Mutating a nanobody against a CinA family protein

The target, a CinA family protein from Microcella: MRSELGADTRGVDDIASEIADRVLALGVRVCTAESLTTGRIAAALGKAREASTWFAGGVVAYTDEAKFSALGVPRGPVVSEHCAEQMARGAAELLQAEVSVAVTGAAGPEGAEGHPAGTVMLAVHGPDGAEVCTVQFAGEPADVVEQTIRVALVSVLACLERLAARTGAAQ

The starting nanobody, numbered sequentially along its chain: QVQLVESGGGLVQAGGSLRLSCAASGFTFEPYLAYWYRQAPGKEREWVAAIIWLFGSTEYADSVKGRFTISRDNAKNTVYLQMNSLKPEDTAVYYCYVRGLGDYWGQGTQVTVSA

The two are predicted to dock like this:
Amino acid sequence: MRSELGADTRGVDDIASEIADRVLALGVRVCTAESLTTGRIAAALGKAREASTWFAGGVVAYTDEAKFSALGVPRGPVVSEHCAEQMARGAAELLQAEVSVAVTGAAGPEGAEGHPAGTVMLAVHGPDGAEVCTVQFAGEPADVVEQTIRVALVSVLACLERLAARTGAAQ
Amino acid sequence: QVQLVESGGGLVQAGGSLRLSCAASGFTFEPYLAYWYRQAPGKEREWVAAIIWLFGSTEYADSVKGRFTISRDNAKNTVYLQMNSLKPEDTAVYYCYVRGLGDYWGQGTQVTVSA
């Protein structure tokens, strides 16, 4: 069997599997709010072990209006850290999850709202508060989306591991 | 593929300072968490500090809060541990540990704090 095929697909699935281990140990639920990734973060989480017990679901808010109406994001720029943070909070409230990850940005080939193509804002909302950042990814729009999915999953896992350390939930 | 090389350890008087460095080689550094651990002779390895790579958010063990600072320089693919107000009980081998798709440990660097 070709090793490259197995290794490539297992990167995202391996991260999602580790997320499942952490959420099952913590007893928390996770959700997503996605724009440019069009539900692919949710898909990775939904494939993980026992997802029906901890994955609350996700919202794909692809248009500006969907972000405002479905997730309660205040009207204004959507390629912004504030928007990503509000998307994560809105999804967590809507879906009754303790942890939420949101992504918004300009995958390309054109920029958006004065930001160059490849600009992504990412937020993780959790019981300890929110984390938010702006990342500049290289490559074609498809590469930007792929990198965003991976970094979003890694960011969720990191926040869960920090939460586990603070609450004494052992690995 | 990824190697972690710690440096900056040594002998220092109580009350002194050291800065430990943990440099990644291989040009692509993909951790989501970076940690410092330490192990004193005859004791179990203990967690000291953590940083979430993308956010720069930090966490510390109670025994080092206010004295140690973890940080990262993305341009140099390096994680630092600034250790101030050192005490004899900080004497240990300090290990860099990073998590990404895999787990990577450094070789350790000795810190010795004399009274």

All structures and binding effects here are computed, not measured.

Step 1. Tyrosine in place of the binder's Glu59 (CDR2), with lysine in place of Arg99 (CDR3), is predicted to impair binding severely. Glu59 forms a salt bridge with the target's Arg166, while Arg99 pairs with the target's Glu18 and Glu161. Tyrosine has no charge, and lysine offers fewer hydrogen bonds than arginine. Either could matter, but the variant has no reliable placement to inspect. The starting design remains our baseline.

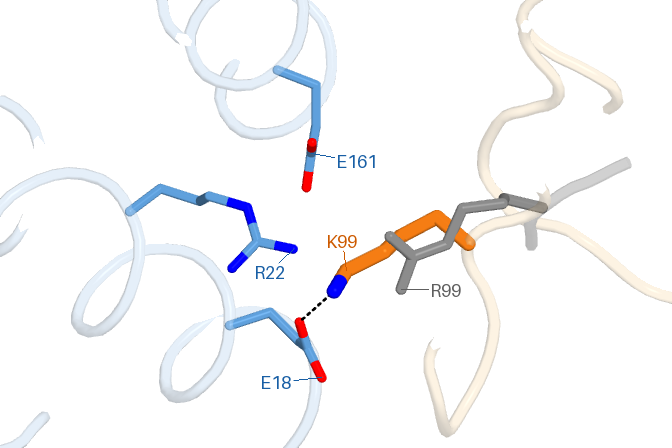
Lysine in place of Arg99, with the old side chain gray, the new one orange, and the target's Glu18, Arg22 and Glu161 blue. The close-ups each come from a single predicted structure, whose polar contacts are dashed; a bond that most other predictions lack is treated as absent in the text.

Step 2. With valine in place of Ile52 and serine in place of Glu59, predicted affinity falls. Ile52, in CDR2, rests against the target's helix at Ala158, Cys159 and Arg162, whereas the shorter valine reaches only Ala158. Serine gives up the salt bridge, and the binder shifts. We keep neither mutation.

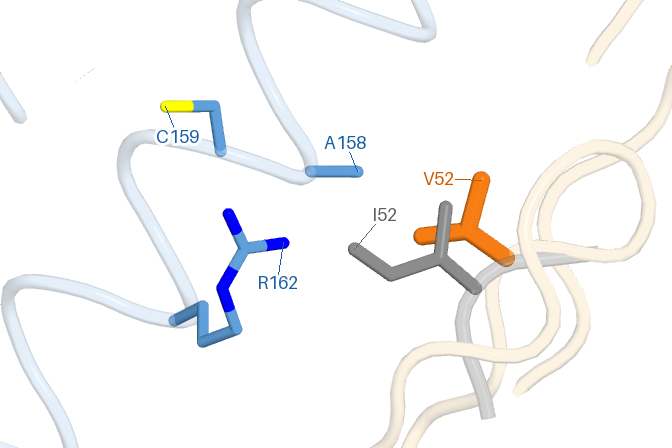
Valine in place of Ile52, beside the target's Ala158, Cys159 and Arg162.

Step 3. Glutamine in place of Phe55 and aspartate in place of Glu59 lower predicted affinity sharply. In the baseline, this CDR2 ring nestles between the target's strands (Leu122, Val124, Glu131 to Cys133) and helix (Ser155, Cys159). A polar amide probably suits that largely nonpolar pocket poorly, although the variant's position is uncertain. The baseline stands.

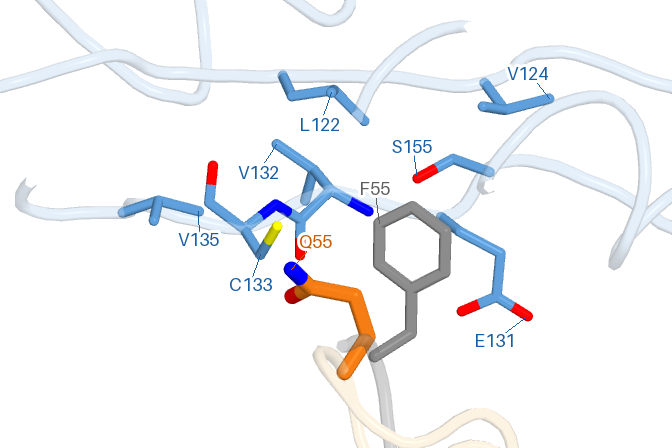
Glutamine in place of Phe55, overlaid on the baseline pose near the target's Leu122, Val124 and Cys133.

Step 4. Isoleucine in place of Glu30, with aspartate in place of Glu59, is predicted to improve binding. Aspartate retains the salt bridge to the target's Arg166, and the binder's Leu101 gains contact with the target's Arg10. Position 30, in CDR1, makes no lasting contact before or after, so the gain is hard to assign. Since aspartate is tolerated here, glutamine is the likelier cause of the loss in step 3. Both mutations enter the baseline.

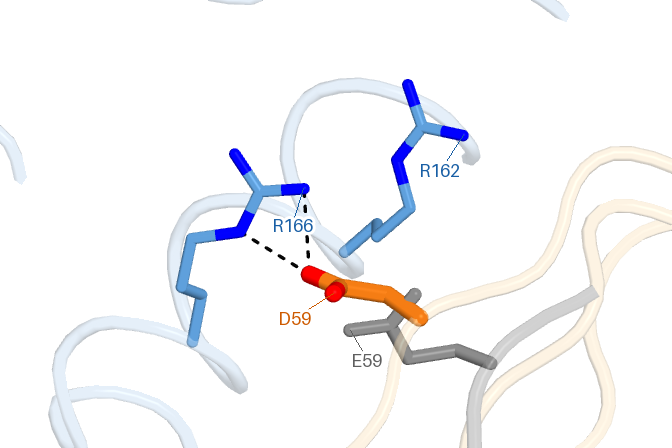
Aspartate in place of Glu59, beside the target's Arg162 and Arg166.

Step 5. Next come tryptophan in place of Phe55 and tyrosine in place of Leu101, and predicted affinity drops steeply. Tryptophan may be too bulky for the pocket, or tyrosine may disturb CDR3, where Leu101 lies against the target's Arg10 and hydrogen-bonds to it through the backbone. With no dependable model of the complex, we cannot tell. Both are dropped.

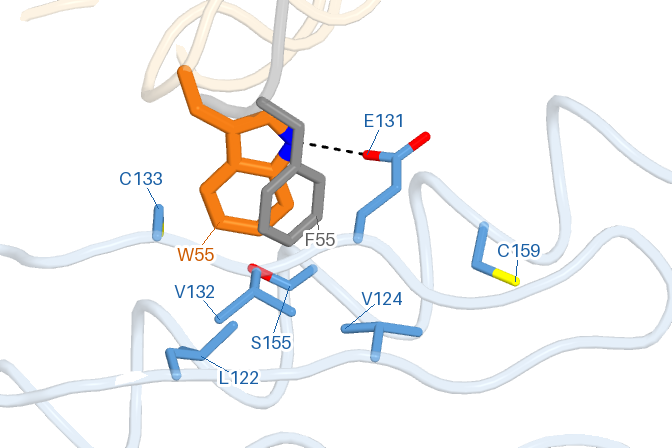
Tryptophan in place of Phe55, with the target's Leu122, Val124, Cys133 and Cys159.

Step 6. Leucine in place of Tyr32, together with alanine in place of Ser57, is predicted to impair binding. The CDR1 tyrosine covers Val154, Leu157 and Ala158, a nonpolar face of the target's helix, and leucine retains only Val154. In CDR2, alanine lacks the hydroxyl that Ser57 uses to hydrogen-bond with the target's Glu131 and Arg162. Both losses plausibly contribute, and the baseline stays.

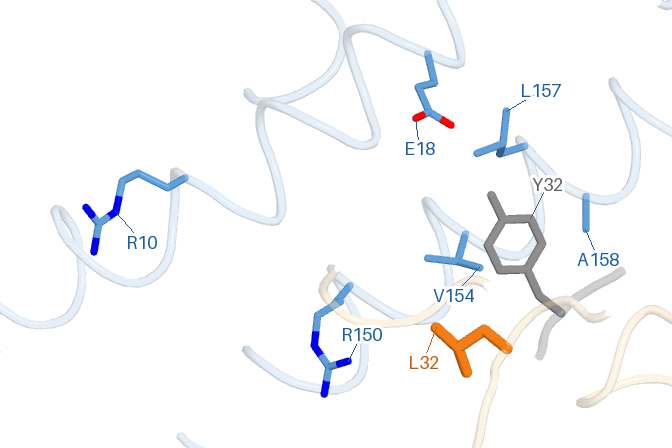
Leucine in place of Tyr32, near the target's Val154, Leu157 and Ala158.

Step 7. With tryptophan in place of Phe27 and aspartate in place of Phe55, predicted affinity falls a long way. The variant finds no convincing position on the target. Phe27, in CDR1, has no regular contact to lose, so suspicion falls on aspartate, which would put a negative charge in the nonpolar pocket, beside the target's Glu131. We discard the pair.

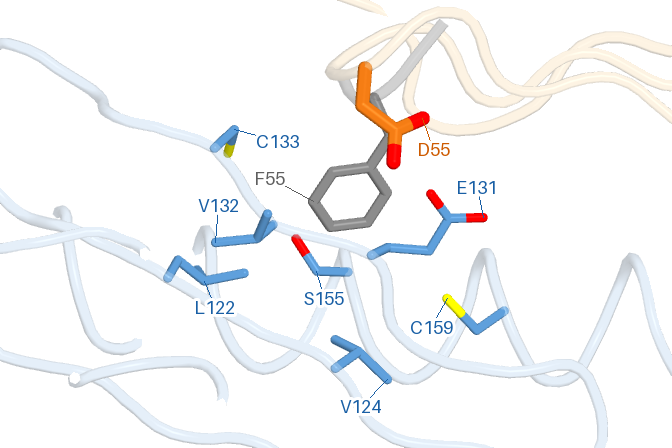
Aspartate in place of Phe55, overlaid on the baseline pose near the target's Leu122, Val124 and Glu131.

Step 8. With asparagine in place of Tyr35 and phenylalanine in place of Leu101, predicted affinity rises sharply. Yet both positions lose contacts. Tyr35, in CDR1, hydrogen-bonds to the backbone of the target's Glu161 and leans on Ala165, which asparagine merely grazes. Phe101 only brushes the target's Asp8 and Thr9. Elsewhere, the binder's Ala50 and Ser57 backbone gain contacts with the target's Arg162, although Asp59 nears the target's like-charged Asp128. Perhaps removing the tyrosine lets CDR2 settle closer, but neither mutation is tested alone. This becomes the baseline.

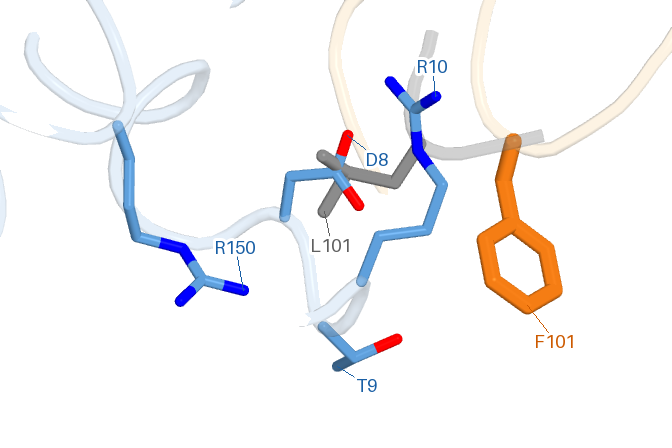
Phenylalanine in place of Leu101, near the target's Asp8, Thr9 and Arg10.

Step 9. Histidine in place of Tyr32 and lysine in place of Leu54 are predicted to impair binding greatly. Leu54, in CDR2, sits among the target's Met1, Leu5 and Cys133. Both mutations bring more polar side chains to nonpolar surfaces, which may explain why no clear binding mode emerges. Neither is kept.

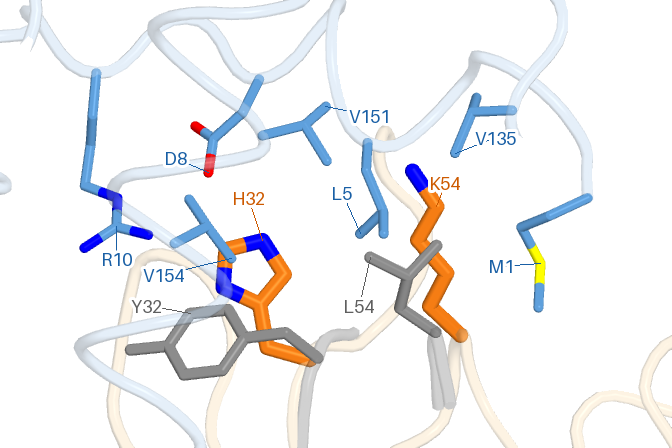
Histidine in place of Tyr32 and lysine in place of Leu54, overlaid on the baseline pose near the target's Met1, Leu5 and Val154.

Step 10. Predicted affinity falls heavily with leucine in place of Tyr32 and arginine in place of Thr58. This time leucine preserves the tyrosine's contacts, and the losses lie around CDR2. Arg58 makes no stable contact, the Ser57 backbone releases the target's Arg162, Asp59 lies less snugly against the target's Arg166, and the binder's Asp62 loses its salt bridge to that residue. Added positive charge near these arginines may be unwelcome. The baseline holds.

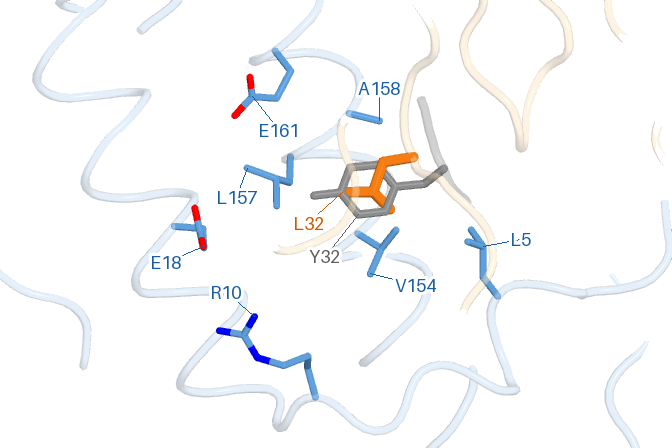
Leucine in place of Tyr32, beside the target's Val154, Leu157, Ala158 and Glu161.

Step 11. Tyrosine in place of Leu54, with glutamate in place of Asp59, brings a large fall in predicted affinity. Glutamate keeps aspartate's contacts, but tyrosine leaves the target's Met1, Leu5 and Cys133 for Val151. The binder shifts, separating its Ile30 from the target's Leu5 and its Tyr60 and Asp62 from the target's Arg166. The ring may not fit where leucine does, and we set both aside.

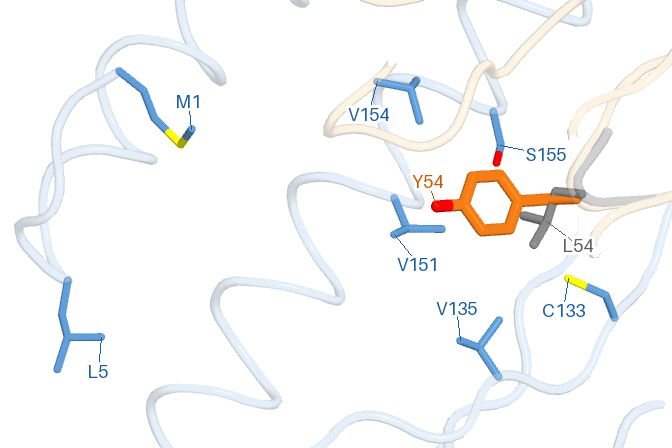
Tyrosine in place of Leu54, among the target's Met1, Leu5, Cys133 and Val151.

Step 12. Isoleucine in place of Leu33 and leucine in place of Ile52 are predicted to impair binding. Position 33, in CDR1, still meets the target's Glu161 and Arg162, but position 52 trades the target's Cys159 for Glu131. The binder's Phe55 loses the target's Val124, while Ala50 and the Ser57 backbone lose Arg162, despite new contacts with the target's Arg10 elsewhere. These side chains are isomers, so their branching seems to matter. The baseline is unchanged.

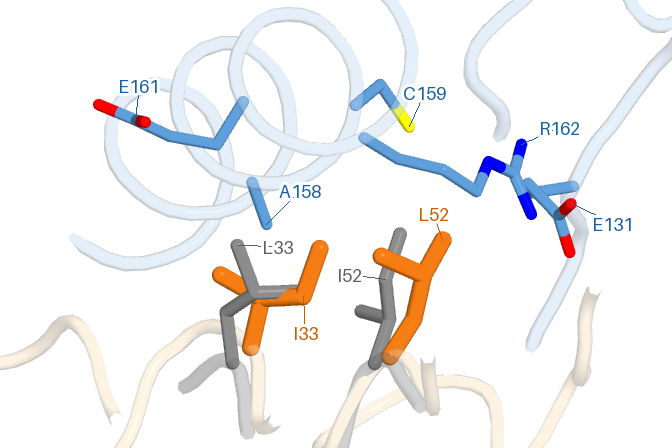
Leucine in place of Ile52 and isoleucine in place of Leu33, near the target's Glu131, Cys159, Glu161 and Arg162.

Step 13. With serine in place of Pro31 and arginine in place of Phe55, predicted affinity plunges. The complex cannot be modelled with confidence. Pro31 only skims the target's Leu5, though it may stiffen CDR1. Arginine is the stronger suspect, since it again replaces the pocket's nonpolar ring with a charge. Neither mutation goes forward.

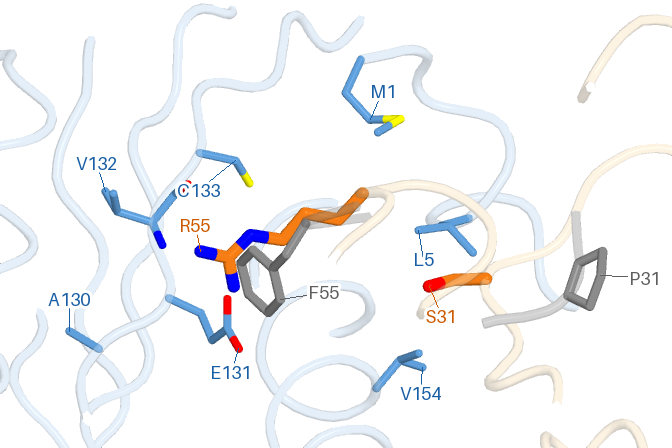
Arginine in place of Phe55 and serine in place of Pro31, overlaid on the baseline pose near the target's Leu5, Glu131 and Cys133.

Step 14. Leucine in place of Phe29, alongside asparagine in place of Tyr32, is predicted to impair binding markedly. Position 29 stays clear of the target. The small, polar asparagine abandons the target's Val154, Leu157 and Ala158, and the binder's Ile30 and Leu54 lose the target's Leu5. New CDR3 contacts with the target's Arg10 and Val154 apparently cannot compensate, so we keep the baseline.

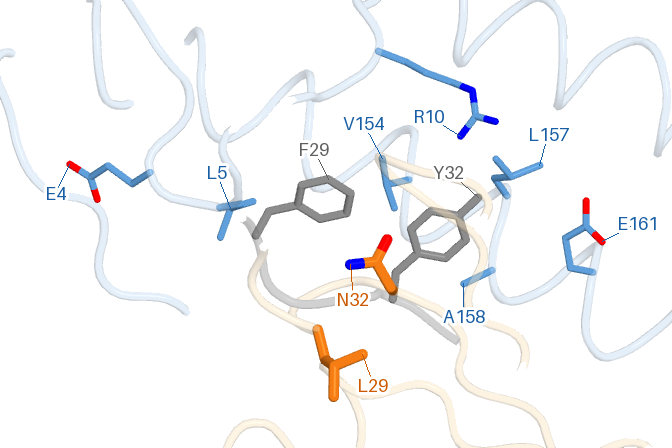
Asparagine in place of Tyr32 and leucine in place of Phe29, near the target's Leu5, Val154, Leu157 and Ala158.

Step 15. Glutamate in place of Phe27, with glutamine in place of Tyr97, is predicted to improve binding. Neither position, in CDR1 and CDR3 respectively, holds a contact before or after. The binder's Tyr32 gains a hydrogen bond to the target's Glu161, while Leu54 loses the target's Leu5 and CDR2 loosens around Arg162. The effect may be indirect, and the contacts do not settle its cause. We adopt both mutations.

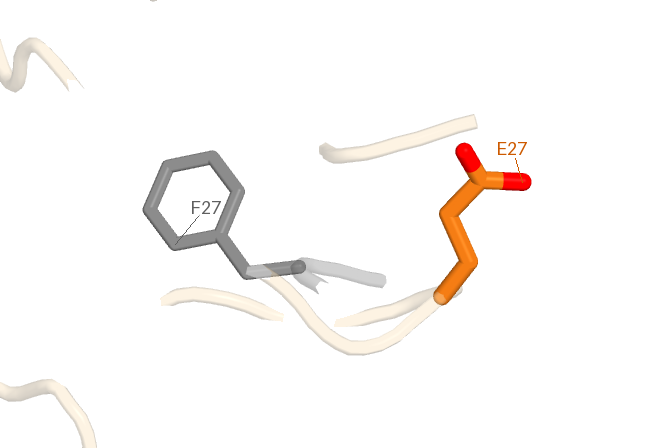
Glutamate in place of Phe27, with the old binder overlaid on the new pose and no target residue close enough to draw.

Step 16. Predicted affinity falls drastically with tryptophan in place of Ile52 and lysine in place of Arg99. No trustworthy pose results. Tryptophan may crowd the target's helix around Ala158, and lysine may bridge the target's Glu18 and Glu161 less well. As in step 1, lysine's own share is unknown. The baseline stays.

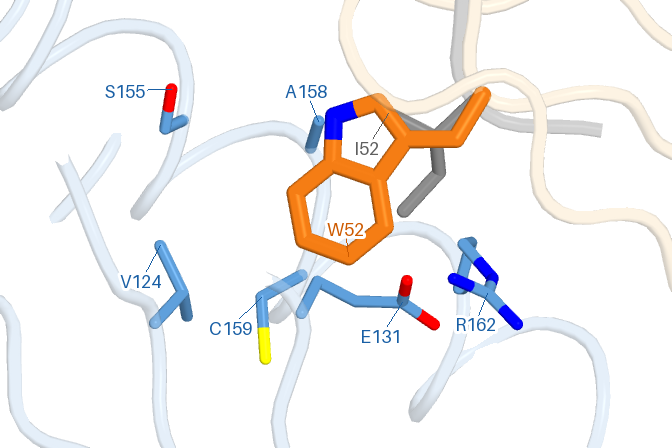
Tryptophan in place of Ile52, near the target's Ala158, Cys159 and Arg162.

Step 17. Asparagine in place of Asp59 and glutamine in place of Gly102 are predicted to impair binding substantially. Asparagine still touches the target's Arg166 but cannot form the salt bridge, a loss that probably outweighs any relief from repulsion by the target's Asp128. Position 102 remains out of contact, though replacing glycine could constrain CDR3. We keep neither.

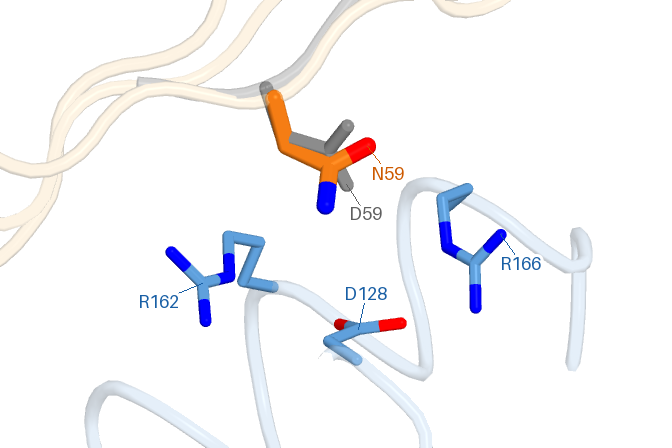
Asparagine in place of Asp59, with the target's Asp128, Arg162 and Arg166.

Step 18. Leucine in place of Ile30 and tryptophan in place of Tyr32 leave predicted affinity essentially unchanged. Leucine loses the contacts that Ile30 now makes with the target's Glu4 and Leu5. Tryptophan covers the target's Val154, Leu157 and Ala158 and preserves the hydrogen bond to Glu161, suggesting that another large aromatic can serve here. The baseline is retained.

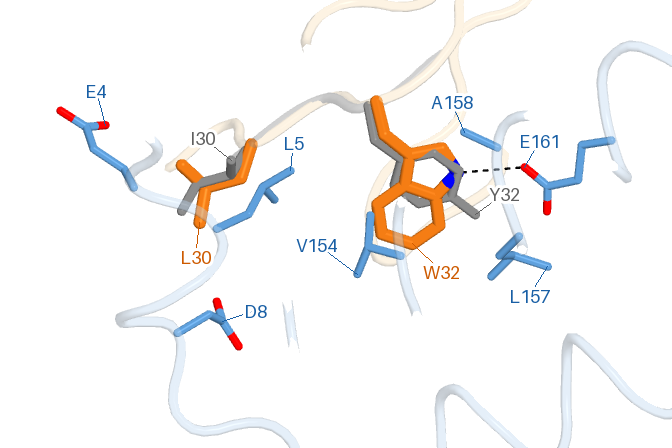
Tryptophan in place of Tyr32 and leucine in place of Ile30, near the target's Glu4, Leu5, Val154 and Glu161.

The best design is the baseline from step 15, carrying Glu27, Ile30, Asn35, Asp59, Gln97 and Phe101. Its interface is confidently modelled, and its predicted affinity is far above that of the start.

Its sequence: QVQLVESGGGLVQAGGSLRLSCAASGETFIPYLANWYRQAPGKEREWVAAIIWLFGSTDYADSVKGRFTISRDNAKNTVYLQMNSLKPEDTAVYYCQVRGFGDYWGQGTQVTVSA

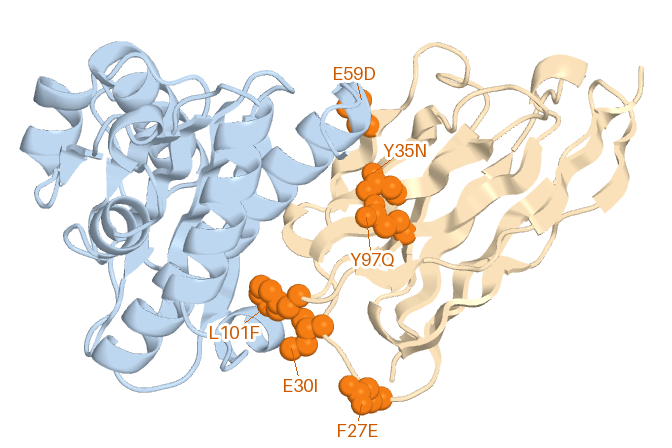
The final complex, with the target pale blue, the binder pale orange, and side chains that differ from the start as orange spheres.

What does this target want? Because mutations come in pairs, the lessons are inferences. The predictions favor a well-fitted nonpolar center on the binder: phenylalanine at 55 in the pocket between strands and helix, flanked by isoleucine at 52 and leucine at 54. At 32 they favor a large aromatic that covers the target's Val154, Leu157 and Ala158 and can hydrogen-bond to Glu161.

Around that center, they favor an acid at 59 for the target's Arg166, arginine at 99 for its Glu18 and Glu161, and serine at 57 for its Glu131 and Arg162. Asparagine at 35 and phenylalanine at 101 are best kept together, since they share the largest predicted gain. The predictions argue against polar or charged residues in the pocket, larger side chains at 52, 54 or 55, smaller ones at 32, arginine at 58, and removing the charge at 59.